# Mutations in a nanobody against a YlxR domain-containing protein

The target was a YlxR domain-containing protein from Mogibacterium.

Target sequence: MALNENREPMRRCIGCRSSHPKGEMFRFTCQGMEIHEDITGNDEGRGVYLCKSKSCIEYARKNRAFNRAYKRAIDDKCLSELLGKMLEKTRR

Starting nanobody, numbered sequentially along the chain: EVQLVESGGGLVQTGDSLRLSCAASGSSSSFDSMAWFRQAPGKQRELVARVYSSGITSYADFAKVRFTISRDTAKQTVYLQMSSLRPEDTAVYYCAVTTLWDVYWGQGTQVTVSS

Co-folded model of the target and the binder:
């Protein structure tokens, strides 16, 4: 992109670790010990991104990607429920 | 489908308090969160505060000290208590409800803070 600054920002997926346009991914923030999807992209806090794919979601689950990204205690029940919802969204 | 009705806006003086209300109605009972956003003329819409189904809240930096979000689950209603209002808080305030699939928006309520 020599002269064009209009490209959507790139972010690294915590599943596959590859960079993709921000709009192709789910965005999450951490509030207290809970991870939440940030659908509008407006929530405060450090964003963590994940491809909208079953394989990336499952990889993040198996490898504790959210726990490593935020370096804090995460409510396991909340995280399990969140990831279940994210998988459901990929089937739509 | 979710319908949202905001109320409580108006014209107030610097330093005043104001309480916004937003009642959600419809067939859905699976709200993930309820939130307030605002948009001043010529500016982008910005998050003010959000409350999740767990009761956890999140605030924009400008709102952390002066604003409080709360909800009444029995009434499916979210509130925004605004204190120490300043002219820069002048904006249309929008209620938003997030489900698994969609975000629903209210029509907005005007808050105007004069000096």
């Amino acid at each position: 992109m020599a002269l064009n600054e209009n490209r959507e920002p790139m972010r690294r997926c915590i599943g596959c670790r590859s960079s993709h346009p921000k709009g192709e991914m789910f965005r999450f923030t951490c509030q207290g010990m809970e991870i939440h999807e940030d659908i509008t992209g407006n929530d405060e806090g450090r964003g963590v991104y994940l491809c909208k794919s079953k394989s990336c979601i499952e990889y993040a689950r198996k490898n504790r990607a959210f726990n490593r990204a935020y370096k804090r205690a995460i409510d396991d029940k909340c995280l399990s429920e969140l990831l279940g919802k994210m998988l459901e969204k990929t089937r739509r | 489908e979710v319908q949202l009705v905001e109320s409580g806006g108006g014209l107030v003086q610097t330093g005043d308090s104001l309480r916004l209300s937003c009642a959600a109605s419809g067939s859905s009972s699976s709200f993930d969160s309820m939130a307030w956003f605002r948009q001043a003329p010529g500016k982008q819409r910005e998050l003010v505060a959000r409350v999740y189904s767990s009761g956890i809240t999140s605030y924009a930096d400008f709102a952390k000290v002066r604003f409080t979000i709360s909800r009444d689950t029995a009434k499916q209603t979210v509130y925004l208590q605004m204190s120490s209002l300043r002219p820069e808080d002048t904006a249309v305030y929008y209620c938003a409800v997030t489900t698994l699939w969609d975000v629903y928006w209210g029509q907005g309520t005007q808050v105007t803070v004069s000096s």

Every structure and outcome described here was computed, and none rests on a binding measurement.

## R50N/T98W

R50N/T98W underperformed the starting design, the initial reference, by a wide margin in silico. Binder R50 in CDR2 had formed a salt bridge with target D43, and T98 in CDR3 had rested against target I39. The mutant could not be placed reliably on the target. Losing the positive charge or crowding I39 with tryptophan could each explain this.

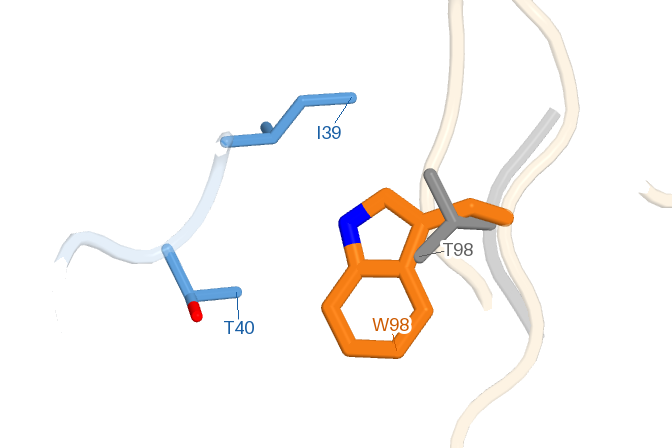
T98W near target I39 and T40, overlaid on the reference pose, with the old side chain gray, the new one orange and target residues blue. Here and below, any dashes link polar atoms that lie close in one sampled model; some don't hold up in repeat predictions, and the text doesn't count them.

## R50I/I56F

In silico, R50I/I56F heavily underperformed the reference. No dependable complex emerged. Isoleucine could not replace the salt bridge to target D43, and phenylalanine added bulk where CDR2 residue I56 had met target E34. The loss of charge at 50, shared with the previous mutant, was a plausible cause.

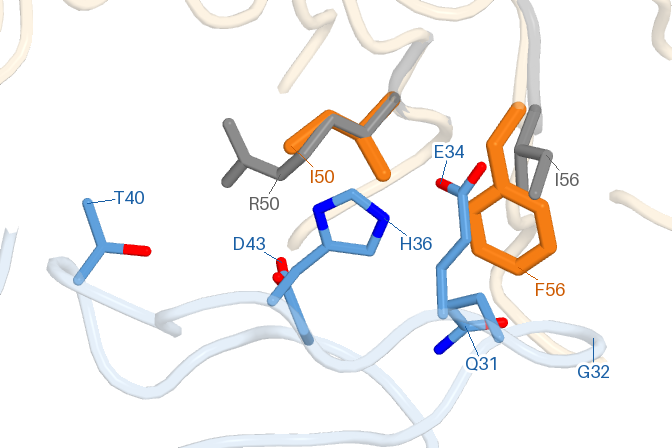
R50I and I56F overlaid on the reference pose, near target Q31, E34, H36 and D43.

## R50K/S53K

R50K/S53K outperformed the reference in silico and replaced it. Binder K50 kept the salt bridge to target D43, although framework residues L47 and A60 lost contact with target D43 and E44, respectively. Neither serine nor lysine at CDR2 position 53 touched the target consistently. Extra positive charge may have suited this acidic surface, but the contacts did not account for the gain.

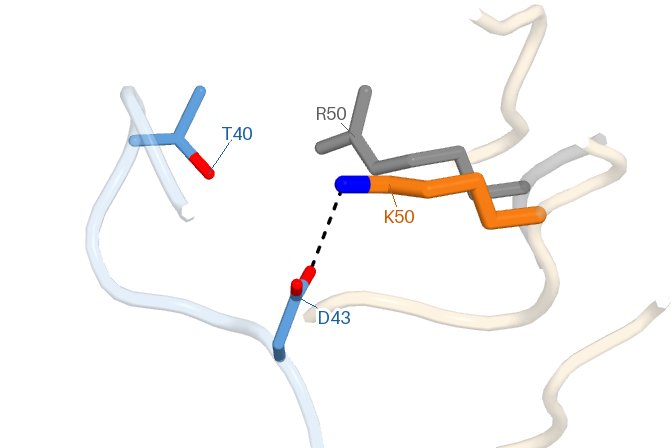
R50K beside target T40 and D43.

## Y52K/I56L

Y52K/I56L greatly underperformed in silico. Binder Y52 in CDR2 had lain against target Q31 and H36 while hydrogen-bonding to D43, and I56 had contacted target Q31 and E34. The mutant's placement was uncertain. Lysine could in principle pair with D43, but it lacked tyrosine's flat packing surface.

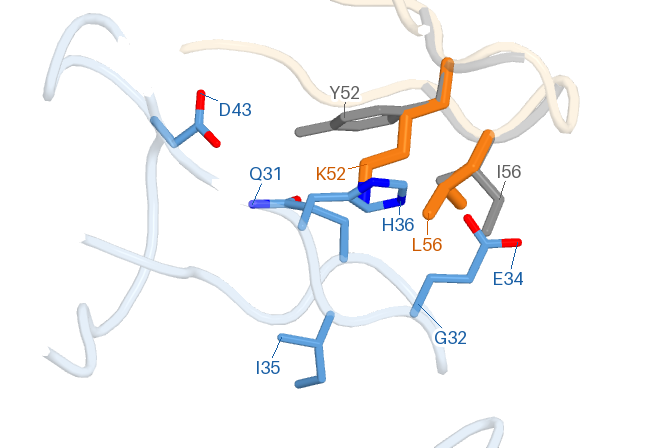
Y52K and I56L overlaid on the reference pose, near target Q31, E34, H36 and D43.

## Y52V/Y59S

With Y52V/Y59S, the nanobody far underperformed the reference in silico. It had no well-defined position on the target. Binder Y59 in CDR2 had only grazed target E44, so the likelier cause was valine at 52, short and unable to donate a side-chain hydrogen bond to target D43.

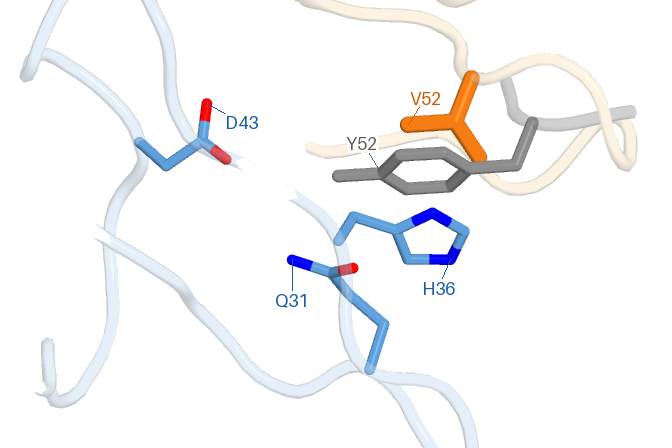
Y52V with target Q31, H36 and D43.

## W101Y/V103Y

The CDR3 mutant W101Y/V103Y underperformed sharply in silico. Binder W101 had covered target E88, K89 and R92, whereas tyrosine only brushed E88 and K89. Y103 kept valine's contacts with target I39 and T40. The smaller ring at 101 probably buried less of the long side chains on the target's helix.

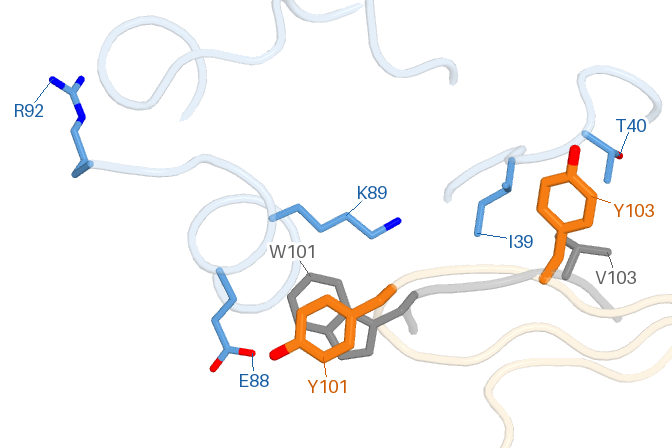
W101Y and V103Y with target I39, T40, E88, K89 and R92.

## I56F/W101Y

I56F/W101Y also underperformed by a large margin in silico. Binder F56 still met target Q31 and E34, but Y101 retained only target K89. Both mutants carrying W101Y had thus lost helix contact, which suggested a need for the larger indole ring, though neither isolated it.

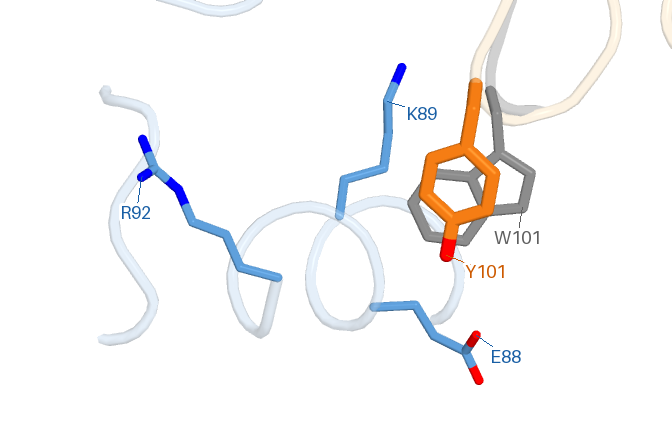
W101Y facing target E88, K89 and R92.

## S58Q/L100W

In silico, S58Q/L100W outperformed the reference and took its place, retaining K50 and K53. In CDR2, S58 had hydrogen-bonded to target Q31. The longer glutamine leaned against Q31 and D43 instead, hydrogen-bonding to D43 and the backbone of target E44. In CDR3, W100 kept leucine's contact with target K85 and the backbone hydrogen bond to K89, and also reached E81. Either extension could have produced the gain.

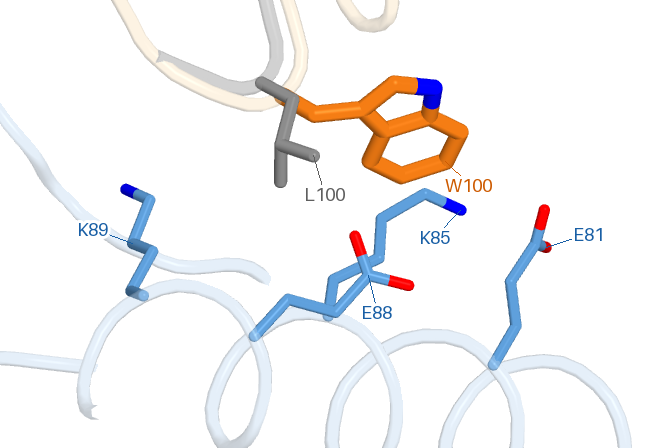
L100W with target E81, K85, E88 and K89.

## S54H/W100E

S54H/W100E substantially underperformed the new reference in silico. No trustworthy pose was obtained. Binder S54 in CDR2 had hydrogen-bonded to target E34, an arrangement the bulkier histidine may not have fitted. Glutamate at 100 replaced a hydrophobic surface with a negative charge, possibly unwelcome near target E81.

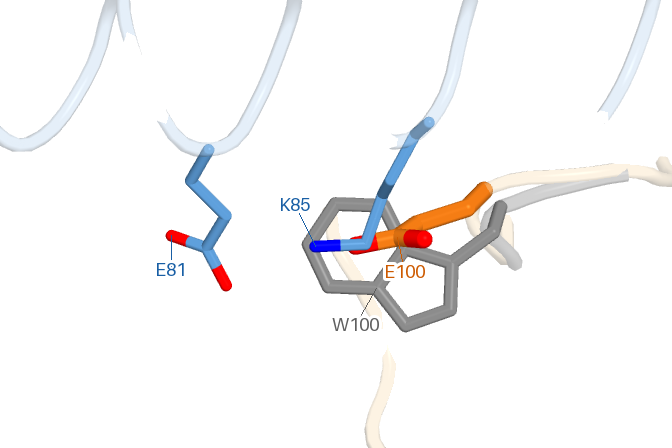
W100E overlaid on the reference pose, beside target E81 and K85.

## Y52I/W101F

The Y52I/W101F mutant severely underperformed in silico. Its orientation on the target was unresolved. Isoleucine removed the ring and hydroxyl that had engaged target Q31, H36 and D43, while phenylalanine offered less surface to target E88, K89 and R92. Both patches may have suffered.

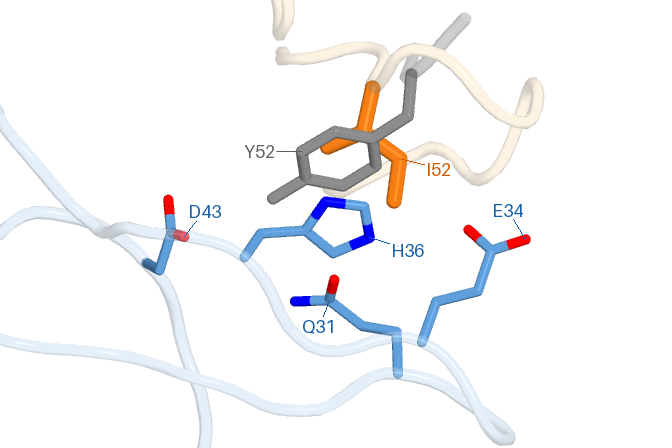
Y52I with target Q31, E34, H36 and D43.

## Y52G/I56S

Y52G/I56S underperformed the reference in silico, by a long way. The prediction settled on no reliable complex. Together the mutations stripped away much of the CDR2 surface that had covered target Q31, E34 and H36, and glycine may also have loosened the loop.

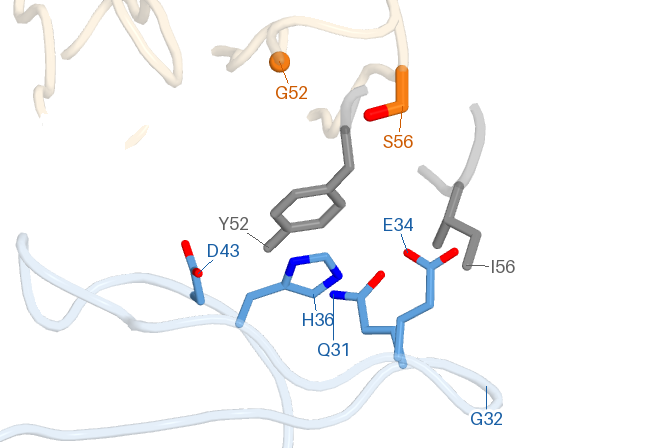
Y52G and I56S near target Q31, G32, E34, H36 and D43.

## D32E/I56V

D32E/I56V outperformed in silico and became the reference, with all previously accepted mutations retained. Binder D32 in CDR1, originally paired with target K85, by now only skimmed target H36, and E32 had no consistent partner. V56 kept isoleucine's contacts with target Q31 and E34 using one carbon fewer. These contacts left the improvement unexplained.

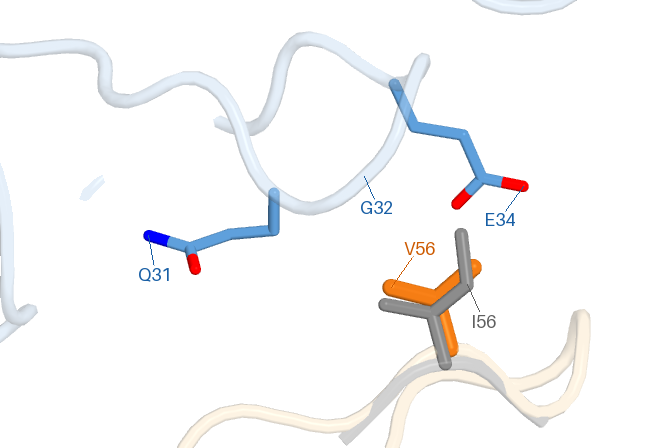
I56V against target Q31, G32 and E34.

## S54D/Q58S

Against this reference, S54D/Q58S greatly underperformed in silico. The mutant could not be positioned with confidence. Serine at 58 gave up the reach that had allowed hydrogen bonds to target D43 and E44. Earlier designs had docked with S58, however, so suspicion fell on D54, which put an acid where serine had hydrogen-bonded to target E34.

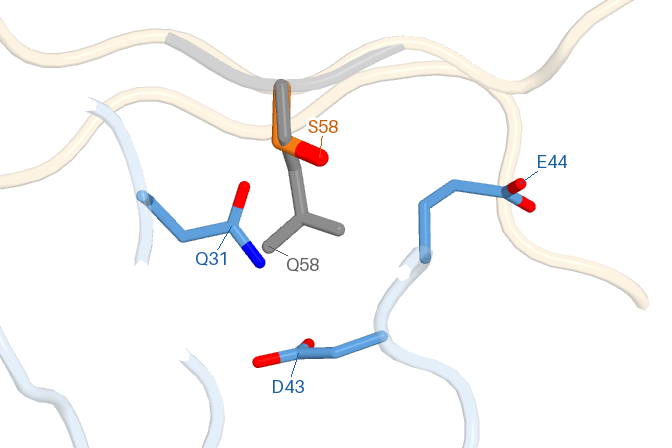
Q58S overlaid on the reference pose, near target Q31, D43 and E44.

## Y59H/W100I

Y59H/W100I roughly matched the reference in silico and was not adopted. Binder H59, like tyrosine, only grazed target E44. I100 kept the contact with target K85 and the backbone hydrogen bond to K89, but lost tryptophan's contacts with E81 and L82. Binder E32 gained a salt bridge to K85, while binder K53 came close to that same positive charge. These changes may have balanced out, and tryptophan appeared replaceable here.

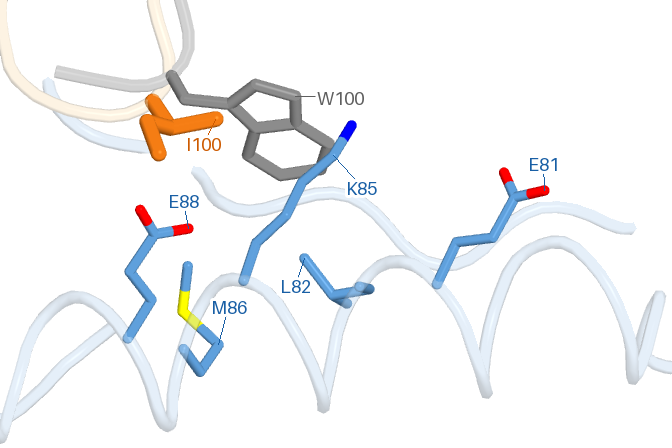
W100I with target E81, L82, K85, M86 and E88.

## Y52M/T99K

In silico, Y52M/T99K fell far short, underperforming the reference. No credible pose resulted. Methionine lacked the ring and hydroxyl that Y52 had presented to target Q31, H36 and D43. Binder T99 in CDR3 had made only slight contact with target I39, but a long, charged replacement could still have disturbed the loop.

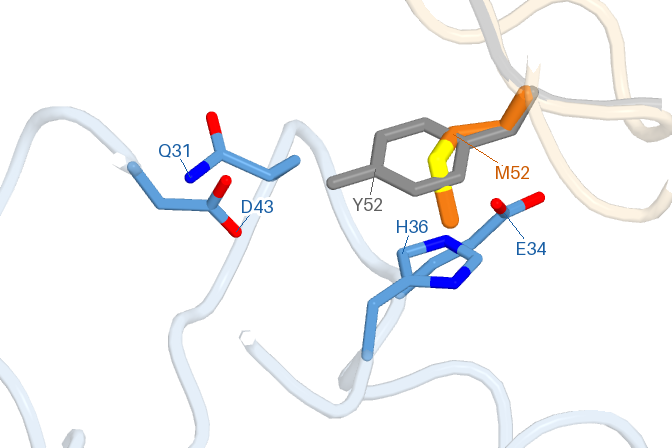
Y52M overlaid on the reference pose, near target Q31, E34, H36 and D43.

## V56Q/T99R

V56Q/T99R underperformed heavily in silico. Binder Q56 kept target Q31 but lost E34, and R99 found no steady partner in place of threonine's light contact with target I39. Binder W100 lost target E81 and L82 and its backbone hydrogen bond to K89, despite a new salt bridge between binder E32 and target K85. Arginine may have displaced the neighboring part of CDR3.

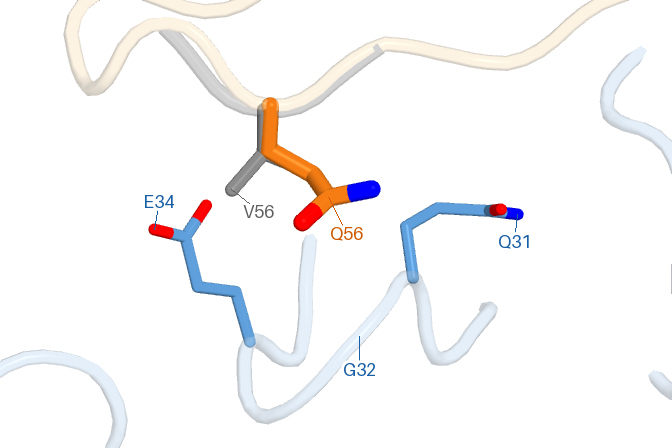
V56Q beside target Q31, G32 and E34.

## Y52F/S54D

The Y52F/S54D mutant markedly underperformed in silico, by a wide margin. Its docking was unreliable. Phenylalanine kept the ring but lacked the hydroxyl for target D43, and D54 again risked repulsion from target E34. Because S54D had appeared in another poor mutant, this result could not establish the hydroxyl's importance.

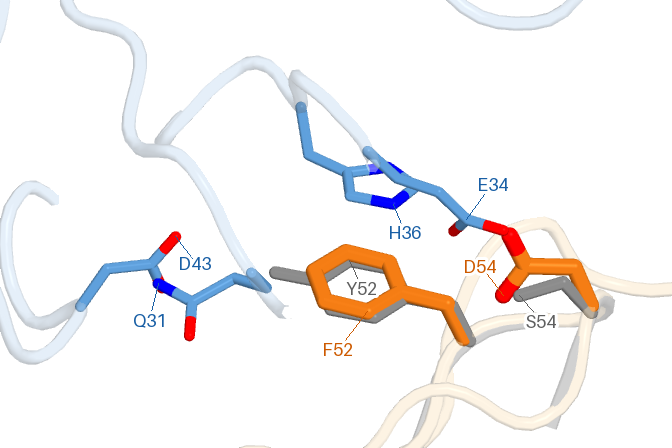
Y52F and S54D overlaid on the reference pose, near target Q31, E34, H36 and D43.

## Y52R/V103A

Y52R/V103A far underperformed the reference in silico. Binder R52 formed a salt bridge with target D43 but gave up Q31 and H36, and A103 scarcely reached target I39 and T40. The pose shifted: binder S54 and V56 lost their hold on the target's strands, while binder F37 and Q58 gained contacts with the loop at target T40, N42 and E44. The new charge pair apparently did not compensate for the lost fit.

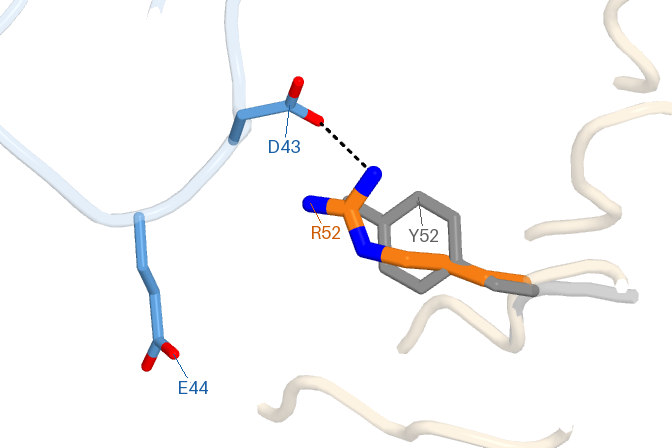
Y52R near target D43 and E44, with the reference binder overlaid on the mutant's pose.

## V56Y/W100Y

V56Y/W100Y underperformed in silico by a large margin. Binder Y56 added target G32 to valine's contacts with Q31 and E34. Y100 kept target K85 and the backbone hydrogen bond to K89 but lost E81 and L82. I100 had lost the same contacts without a net penalty, so bulk at 56 was a reasonable suspect, although the contacts showed no clear defect there.

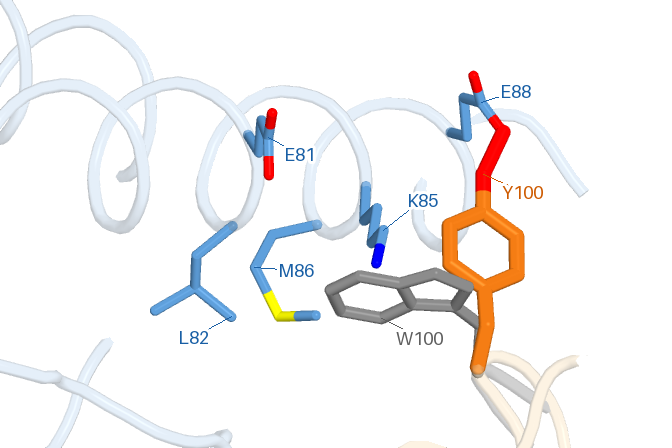
W100Y with target E81, L82, K85, M86 and E88.

## The final design and what the target wants

The best design combined D32E/R50K/S53K/I56V/S58Q/L100W. It far outperformed the starting nanobody in silico and had a confidently predicted interface.

Final sequence: EVQLVESGGGLVQTGDSLRLSCAASGSSSSFESMAWFRQAPGKQRELVAKVYKSGVTQYADFAKVRFTISRDTAKQTVYLQMSSLRPEDTAVYYCAVTTWWDVYWGQGTQVTVSS

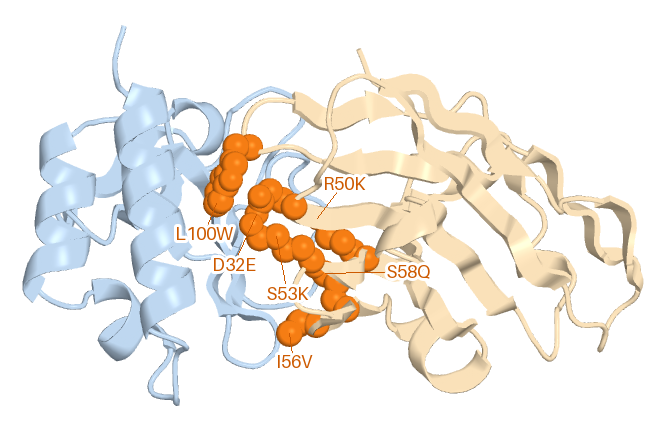
The final complex, with the target pale blue, the binder pale orange and side chains differing from the start shown as orange spheres.

Because mutations came in pairs, individual preferences remained inferences. Around target D43, the predictions favored a positive residue at binder position 50, glutamine at 58 and tyrosine at 52, whose ring also covered target Q31 and H36. Every mutant lacking Y52 fared much worse. Near target E34, they favored a small hydrogen-bond donor at 54 and a compact, β-branched hydrophobic residue at 56.

Along the target's helix, the predictions favored tryptophan at binder position 101 and a hydrophobic residue at 100, with its backbone hydrogen bond to target K89 intact. W100 covered the most, though isoleucine was tolerated. Binder K53 paired with target E81 in the final model. Binder V103 and W105 met the loop at target I39 and T40, while framework F37 and L47 rested against target N42.

The predictions argued against neutralizing binder position 50, replacing Y52, shrinking W101, placing acids at 54 or 100, putting aromatics at 56, or adding long basic side chains at 99.